# Substitutions in a minibinder directed at an archaeal Rieske domain protein

The target was a Rieske domain-containing protein from Archaea, possibly represented here by a single domain.

Target sequence: MVGQIVSAEENNPWSKVIKSSRLKIGQKKMRSVKEATGLKRRRNIMIARTETGLHATGALCKHMAWPLAWGGKIEGDCITCPLHQSKYDICSGDVKDWSPFPLLPMYGRMLAKMRKERPLEIHEVRDSEGWIEVRLSM

The site had two chemically distinct parts. Target loops presented a largely nonpolar surface that included Trp66, Pro67, Trp70, Leu83 and Leu103, while nearby strands presented the basic residues Lys16, Lys29, Arg31 and Arg42. An 85-residue minibinder lay across both parts, mainly through its first two helices.

Starting binder sequence: DIINKIIIQIAMDLIARKFLRRWERYRRRARRRARDDDDEIDDRIDDRLDNKMEKFYQAIAAIMRSSRKNPARAIKIILEFIRAI

This is the structural model for those sequences.
């Protein structure tokens, strides 16, 4: 018996997202990449460079869908969403802190209960011939 | 002082919701107009959007910094941003 059907998640194409020289350490950018599953379909992603290398993740904070590239704060390999201070590891996607909102903890706890914790999607990234390229992993 | 920071954060939440809806509409329209799969064109679209949003965030950050000096004025300015977008 042959294995599982995996055609829906295979062969997402590589997309050129930014010139390698234009993404410096500590920078993050929002870009879009192609999907294999639909004509003209693209998905937004965040691309970032840190001391450990290049990282590509889902574009939106999983709490309230704020684009992380807009005002997100990179510290080491973590990014903090500016809206409610949710924090993610951008290498693994793991949630490090969920809607803590330290100025008003009760409000932060209420906001945290409105959405379940979910990790960031992590995508494949490479530096090829002067372009940073990203391929969706799912 | 703390109350004003809370009000500013709530205003930020409202701005973000309205802004994300406008951004998603713009993105869908731009994607439909992109003829076919030109990486340079798609990069240009995303770069323009990213630059616009960076400027918008910087304006919001400046307003939030001013709340330390005059929170009432900062709140008023933030509310005007909400109305304008």
């Amino acid at each position: 018996m042959v294995g599982q059907i995996v055609s829906a998640e295979e062969n997402n194409p590589w997309s050129k997202v930014i010139k390698s020289s234009r993404l410096k350490i500590g920078q993050k950018k929002m870009r879009s990449v192609k999907e294999a599953t639909g004509l003209k379909r693209r998905r937004n992603i965040m691309i970032a460079r840190t001391e450990t290398g290049l990282h590509a993740t889902g574009a939106l904070c999983k709490h309230m869908a704020w684009p992380l590239a807009w005002g997100g704060k990179i510290e080491g390999d973590c990014i903090t969403c500016p809206l409610h201070q949710s924090k993610y590891d951008i290498c693994s996607g793991d949630v490090k802190d969920w809607s803590p909102f330290p100025l008003l903890p009760m409000y932060g706890r209420m906001l945290a209960k409105m959405r379940k914790e979910r990790p960031l999607e992590i995508h494949e990234v490479r530096d090829s011939e002067g372009w940073i390229e990203v391929r969706l992993s799912m | 002082d703390i109350i004003n920071k809370i009000i500013i954060q709530i205003a930020m939440d409202l701005i973000a919701r309205k802004f994300l809806r406008r951004w998603e509409r713009y993105r869908r329209r731009a994607r439909r107009r992109a003829r076919d799969d030109d990486d340079e064109i798609d990069d240009r679209i995303d770069d323009r959007l990213d630059n616009k949003m960076e400027k918008f965030y910087q304006a919001i950050a400046a307003i939030m910094r001013s709340s330390r000096k005059n929170p009432a004025r900062a709140i008023k300015i933030i509310l005007e941003f909400i109305r304008a977008i």

All structures and outcomes were computed, and none was measured in a laboratory. Each mutant was made from, and compared with, the best design so far, called the parent. Residues belong to the binder unless assigned to the target.

## Asp36 to Gly and Asp42 to Ile

This mutant was expected to bind about as well as the parent, which was retained. Loop position 36 had no stable target contact with either residue. In helix 2, Ile42 replaced a salt bridge to target Arg42 with nonpolar contact, and binder Arg31 lost its hydrogen bond to target Ser32. The salt bridge appeared dispensable in this combination.

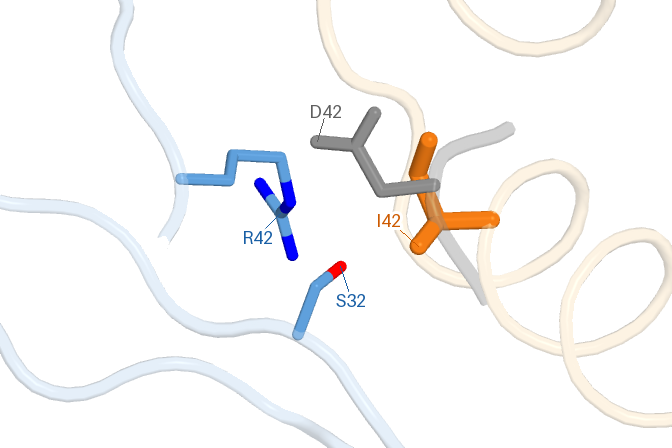
Asp42 to Ile near target Ser32 and Arg42, with the old side chain gray, the new one orange and target residues blue. In every panel, a dashed line is a polar contact in that particular model; the text counts only contacts that most of the models share.

## Asp39 to Gln and Asp43 to Glu

Computed affinity declined, and the pair was discarded. In the parent's helix 2, Asp39 touched target Lys16 and Asp43 formed a salt bridge with target Arg31. The mutant could not be placed reliably on the target, so its contacts were unknown. Removing an acid beside a basic surface may have contributed.

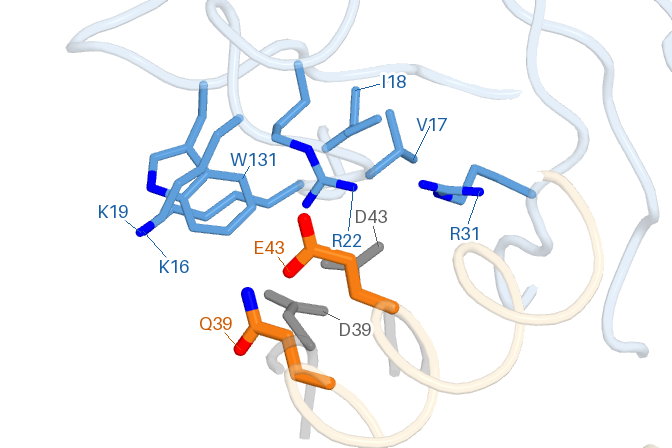
Asp39 to Gln and Asp43 to Glu, with target Lys16, Arg22, Arg31 and Trp131.

## Ala16 to Ile

The substitution made no appreciable difference to predicted binding and was not kept. Both side chains rested against target Trp66 from helix 1. However, Gln9 lost contact with target Phe101 and Leu20 with target Pro67, which may have offset any benefit from the larger side chain.

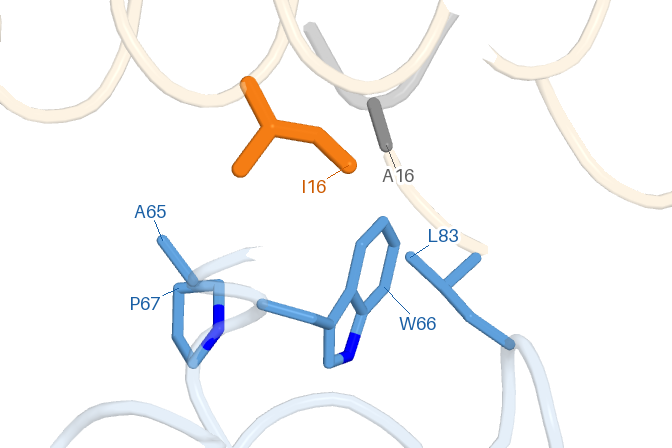
Ala16 to Ile, with target Trp66, Pro67 and Leu83.

## Gln9 to Glu and Gln58 to Leu

This pair made the binder a better predicted partner for the target and became the parent. In helix 1, Gln9 had hydrogen-bonded to the backbone of target Leu83 and touched target Phe101. Glu9 instead hydrogen-bonded to target His84 and touched target Leu103, which Ile8 and binder Met64 also reached. Leu58, in helix 2, grazed target Gly71, where Gln58 had made no lasting contact. A carboxylate is a good acceptor for histidine, but neither substitution was tested alone.

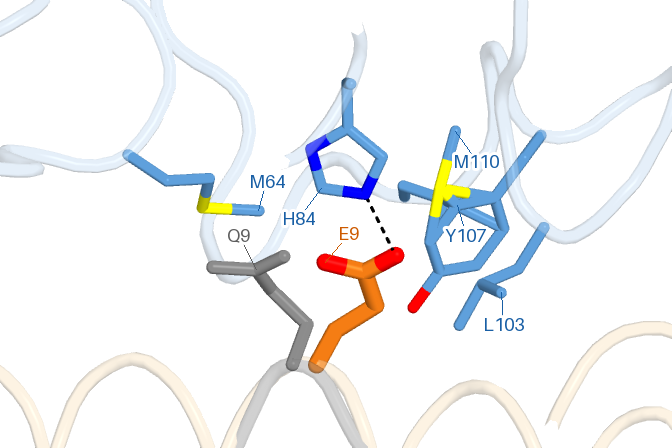
Gln9 to Glu, with target Met64, His84 and Leu103, and the old binder superimposed on the new pose.

## Arg27 to Ile and Ala61 to Pro

The mutant was expected to bind as tightly as the parent and was not adopted. Position 27, in helix 1, traded a hydrogen bond to target Asn44 for contact with target Trp70. Pro61 lost the faint contact of Ala61 with target Pro82. The binder shifted, and Asp13 replaced Glu9 as the partner of target His84, so new contacts may have compensated for those lost.

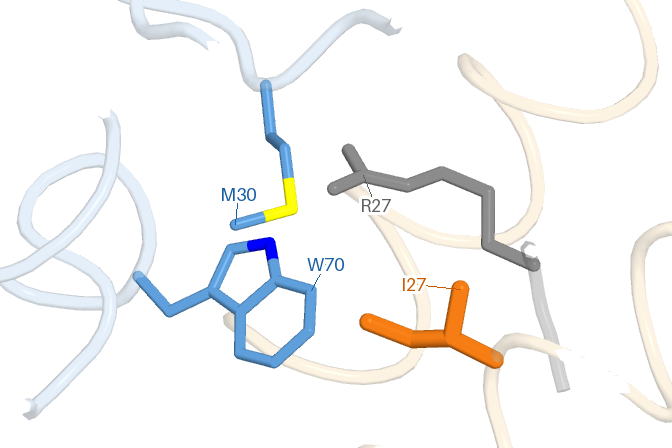
Arg27 to Ile, with target Met30 and Trp70, and the old binder superimposed on the new pose.

## Trp23 to Arg and Glu40 to Asp

In silico, affinity fell, and the parent was retained. Trp23, in helix 1, had lain against target Met30, Asn44 and Trp70. Arg23 kept only Met30, adding a backbone hydrogen bond, and approached the like charge of target Arg31. The shorter Asp40, in helix 2, lost a salt bridge to target Lys19 and contact with target Trp131. The pose moved, and either change could have been responsible.

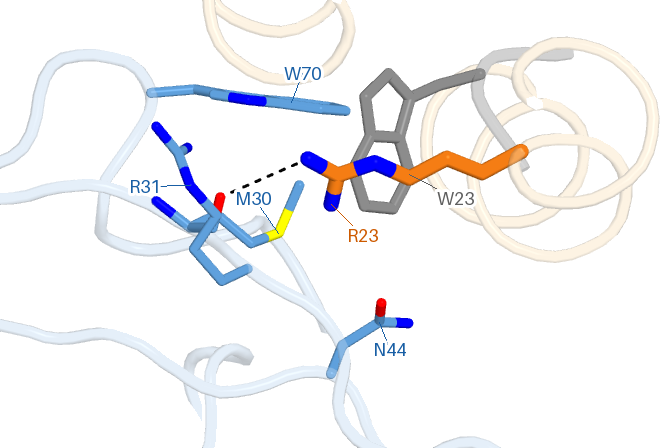
Trp23 to Arg, with target Met30, Arg31, Asn44 and Trp70.

## Lys5 to Gln and Asp39 to Glu

The modelled effect on complex formation was negligible, and neither substitution was kept. Near the start of helix 1, Gln5 retained target Leu103 and exchanged target Leu104 for Tyr107. Glu39 still touched target Lys16 and Trp131, although the salt bridge to Lys16 disappeared. Keeping a polar residue at 5 and an acid at 39 may explain the tolerance.

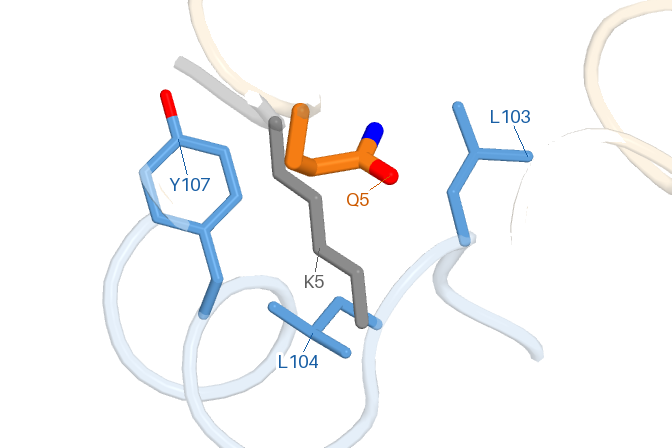
Lys5 to Gln, with target Leu103, Leu104 and Tyr107.

## Ala16 to Thr and Asp47 to Gln

The resulting binder was predicted to be superior to the parent and replaced it. Thr16 reached target Trp66, which Ala16 no longer contacted consistently in this parent. In helix 2, Gln47 hydrogen-bonded to target Arg22 in place of salt bridges to target Arg22 and Lys29. Phe19 also gained contact with target Trp70, and Asp46 paired with target Arg31. Closer packing over the tryptophans may have helped, although Ile16 had touched Trp66 without benefit.

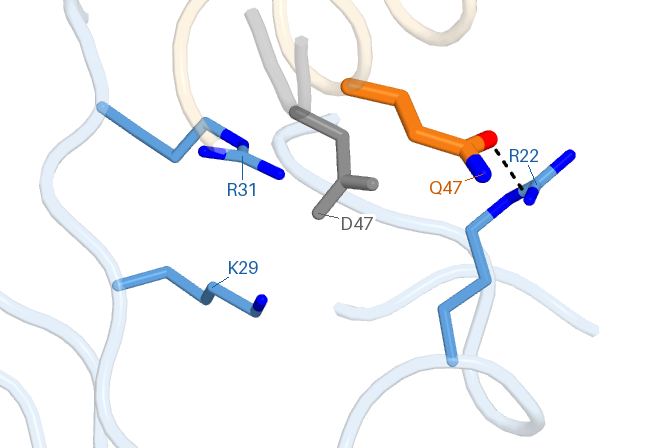
Asp47 to Gln, with target Arg22, Lys29 and Arg31.

## Lys5 to Leu and Arg27 to Gln

This mutant was expected to bind much less tightly and was discarded. Leu5 kept target Leu103 but lost Leu104. Gln27 removed an unfavorable approach to target Arg42 but only brushed target Ser32 and Asn44. Leu20 lost target Trp70, and salt bridges rearranged along helix 2. These changes did not clearly account for so large a decline.

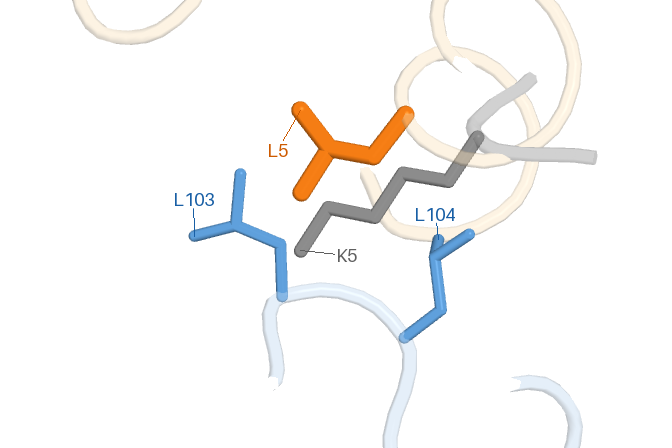
Lys5 to Leu, with target Leu103 and Leu104.

## Asp39 to Ala and Ser67 to Glu

Computed affinity dropped sharply, and the parent was retained. Ala39 still touched target Lys16 and Trp131 but could not form the salt bridge to Lys16. Glu67, in helix 2, lost the contact of Ser67 with target Leu103, as did Lys5 and Glu9. Removing an acid from the basic patch and adding one near a nonpolar loop were both plausible causes.

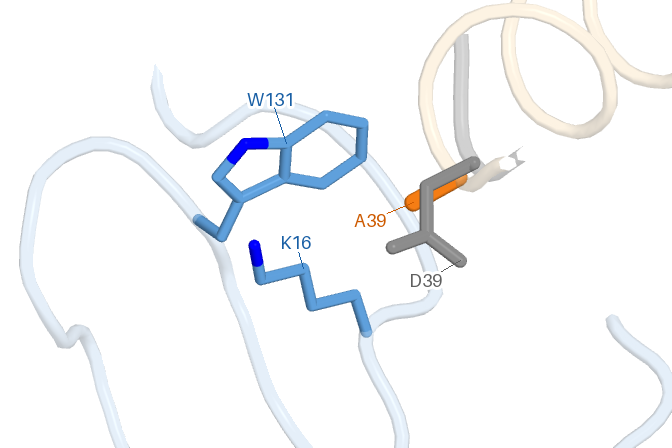
Asp39 to Ala, with target Lys16 and Trp131.

## Glu24 to Pro and Asp39 to Ile

The predicted consequence was a large loss of binding, and the pair was dropped. Pro24 lost the hydrogen bond from Glu24 to target Asn44, while Ile39 lost target Lys16 and Trp131. Neither made a stable replacement contact. Proline may have distorted helix 1, and the result was also consistent with a preference for an acid at 39.

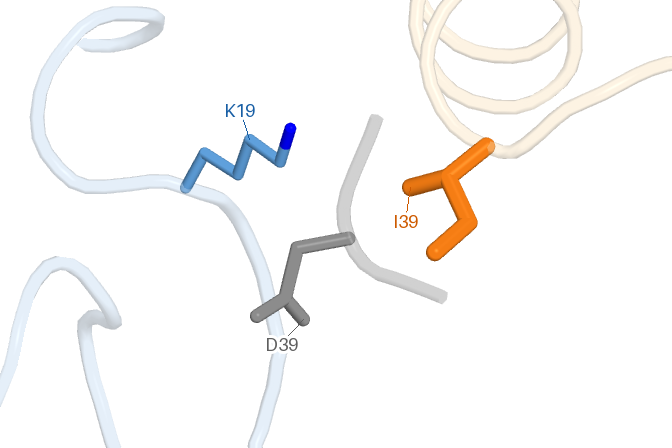
Asp39 to Ile, with target Lys19, and the old binder superimposed on the new pose.

## Trp23 to Phe and Tyr57 to Leu

The mutant was modelled as inferior to the parent and was not kept. Phe23 only grazed target Trp70 and lost target Met30 and Asn44. In helix 2, Leu57 retained target Trp66 but exchanged target Trp70 and Gly71 for Pro82. The binder shifted, breaking the bond between Glu9 and target His84. Both smaller side chains had withdrawn from Trp70, suggesting that covering it mattered.

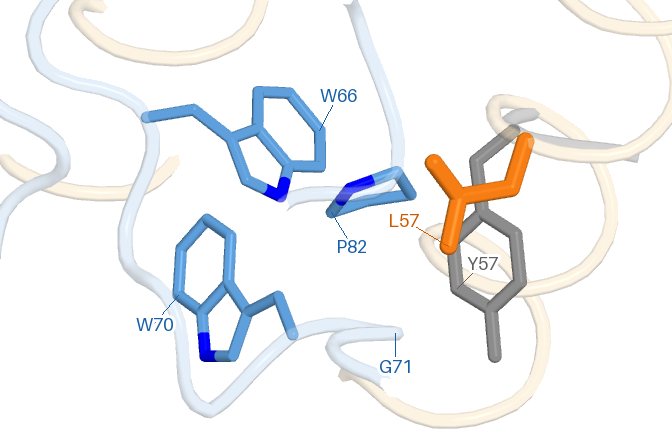
Tyr57 to Leu, with target Trp66, Trp70, Gly71 and Pro82, and the old binder superimposed on the new pose.

## Lys5 to Glu

This substitution was expected to weaken binding greatly and was discarded. Glu5 lost target Leu103 but kept Leu104, touched Tyr107 and hydrogen-bonded to the target backbone at Met106 and Tyr107. Farther away, Asp46 and Asp50 lost salt bridges to target Arg31 and Lys29. The local contacts did not explain the decline, although confining a carboxylate against a nonpolar loop may have been costly.

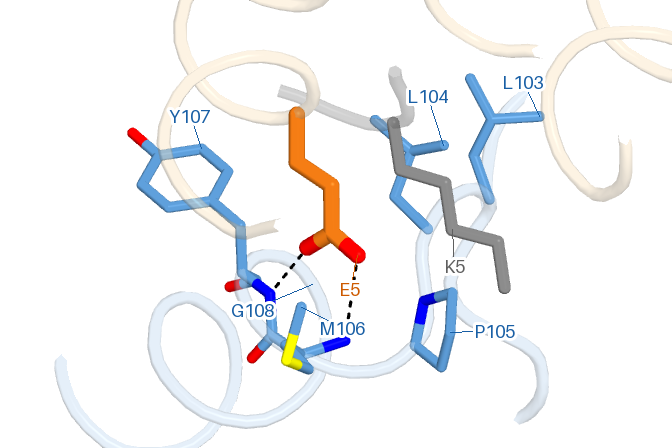
Lys5 to Glu, with target Leu103, Leu104, Met106 and Tyr107.

## Asp43 to Tyr

In silico, affinity improved, and the mutant became the parent. Asp43 had formed a salt bridge with target Arg22 and touched target Trp131. Tyr43 kept Trp131 and extended over target Val17 and Ile18. The pose shifted, bringing Met12 onto target Leu83 and Asp13 into a salt bridge with target Arg115, and taking binder Arg27 and Arg31 away from the like-charged target Arg42. The ring apparently suited a nonpolar patch within the basic strands.

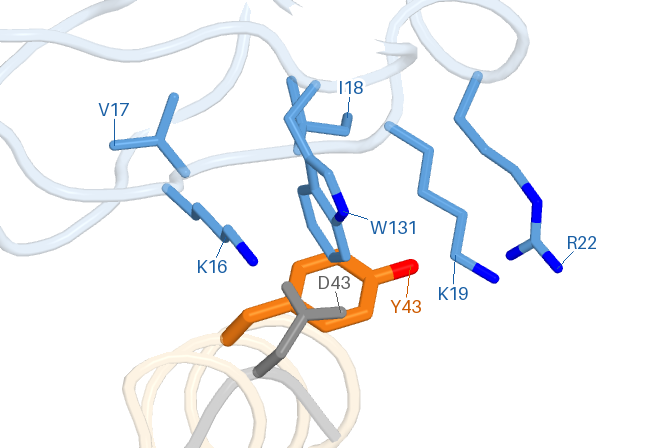
Asp43 to Tyr, with target Val17, Ile18, Arg22 and Trp131, and the old binder superimposed on the new pose.

## Lys5 to Glu and Tyr57 to Leu

The modelled effect on binding was a large loss, and the parent was retained. Glu5 touched target Leu104, whereas Lys5 had just reached target Pro102. Leu57 kept target Trp70 but lost Trp66. The binder moved, and Met12 left target Leu83. Glu5 had been unfavorable alone in the previous parent, so the share due to Leu57 was unclear.

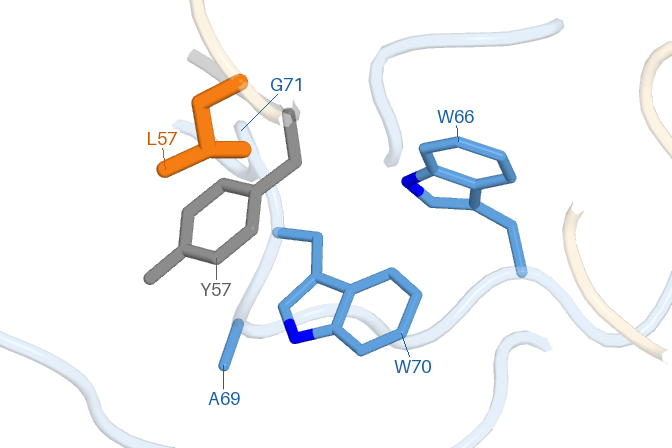
Tyr57 to Leu, with target Trp66, Ala69, Trp70 and Gly71.

## Leu20 to Val and Trp23 to Phe

This pair left the binder far inferior in predicted binding and was discarded. Leu20 had spanned target Leu60, Pro67 and Trp70 from helix 1, whereas Val20 reached only Pro67. Phe23 preserved the contacts with target Met30 and Trp70. Reduced filling of this hydrophobic surface was a likely cause, although neither substitution was isolated.

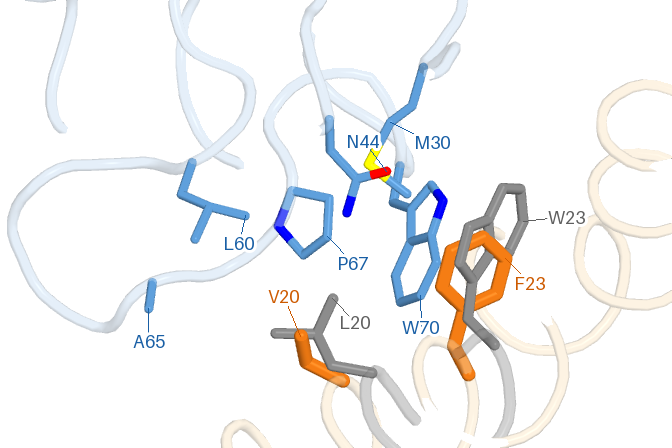
Leu20 to Val and Trp23 to Phe, with target Met30, Leu60, Pro67 and Trp70.

## Arg27 to Ile

The mutant was expected to bind much more weakly and was not kept. Ile27 lost the hydrogen bond to target Asn44 and found no steady partner. Asp13 also lost target Arg115, and Leu20 lost target Leu60. The same substitution had been tolerated alongside Pro61, in a shifted pose where it reached target Trp70. Its cost therefore appeared to depend on finding a replacement contact.

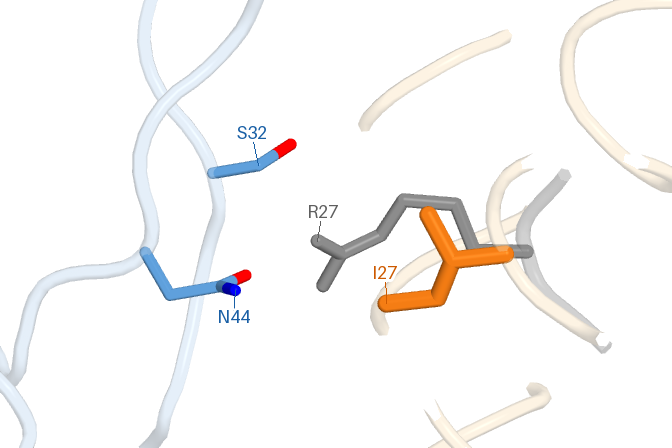
Arg27 to Ile, with target Ser32 and Asn44.

## Lys5 to Glu and Arg31 to Tyr

Computed affinity fell steeply, and the parent was retained. Glu5 again touched target Leu104 instead of Pro102. In helix 1, where Arg31 had no stable partner, Tyr31 hydrogen-bonded to target Ser32 and Arg42. However, Met12 lost target Leu83, and Asp39 lost a salt bridge to target Lys34. Any benefit of Tyr31 may have been masked by Glu5.

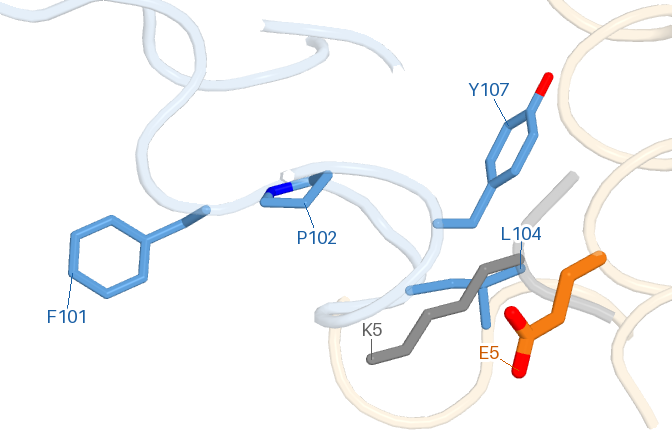
Lys5 to Glu, with target Phe101, Pro102, Leu104 and Tyr107.

## Tyr57 to Leu

The predicted consequence was a large loss of binding, and the substitution was discarded. Leu57 kept target Trp70 but lost Trp66, and nearby Ala61 lost target Gly71 and Pro82. This mutant isolated the cost of replacing Tyr57, whose broad ring presumably spanned both tryptophans in a way that leucine could not.

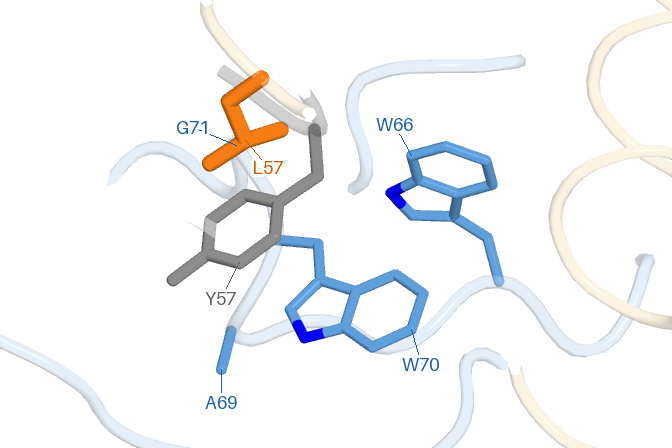
Tyr57 to Leu, with target Trp66, Ala69, Trp70 and Gly71.

## The best design and the preferences of the target

The best design combined Gln9 to Glu, Ala16 to Thr, Asp43 to Tyr, Asp47 to Gln and Gln58 to Leu. It was predicted to bind far better than the starting binder, with a confidently modelled interface.

Final binder sequence: DIINKIIIEIAMDLITRKFLRRWERYRRRARRRARDDDDEIDYRIDQRLDNKMEKFYLAIAAIMRSSRKNPARAIKIILEFIRAI

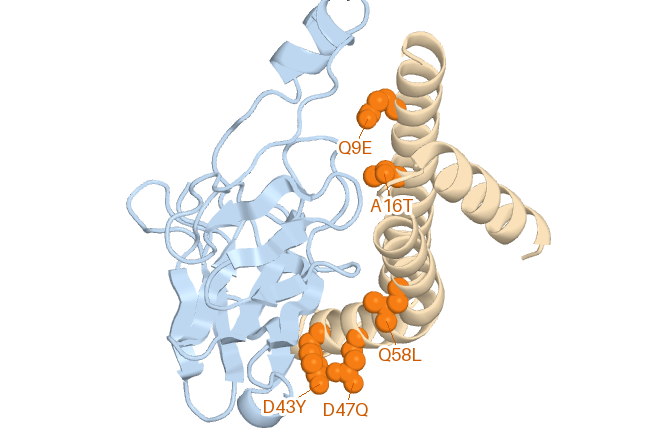
The final complex, with the target pale blue, the binder pale orange and side chains differing from the start as orange spheres.

The predictions favored large hydrophobic side chains over target Trp66, Trp70 and their neighbors. Support was strongest for Tyr57, while evidence for Leu20 and Trp23 came from paired substitutions. Thr16, Phe19 and Met53 completed this surface. They also favored an aromatic residue at 43, against target Val17, Ile18 and Trp131, even at the expense of a salt bridge.

Around these contacts, the favored designs carried Glu9 at target His84, hydrogen-bonding Glu24 and Arg27 at target Asn44, and an acid at 39 facing the basic strands. Not every acid appeared necessary, since those at 42 and 47 were replaced in paired mutants without predicted loss.

The predictions disfavored glutamate at 5, leucine at 57 and, in the best design, isoleucine at 27. Less directly, they argued against smaller side chains at 20 and 23, uncharged residues at 39 and proline at 24.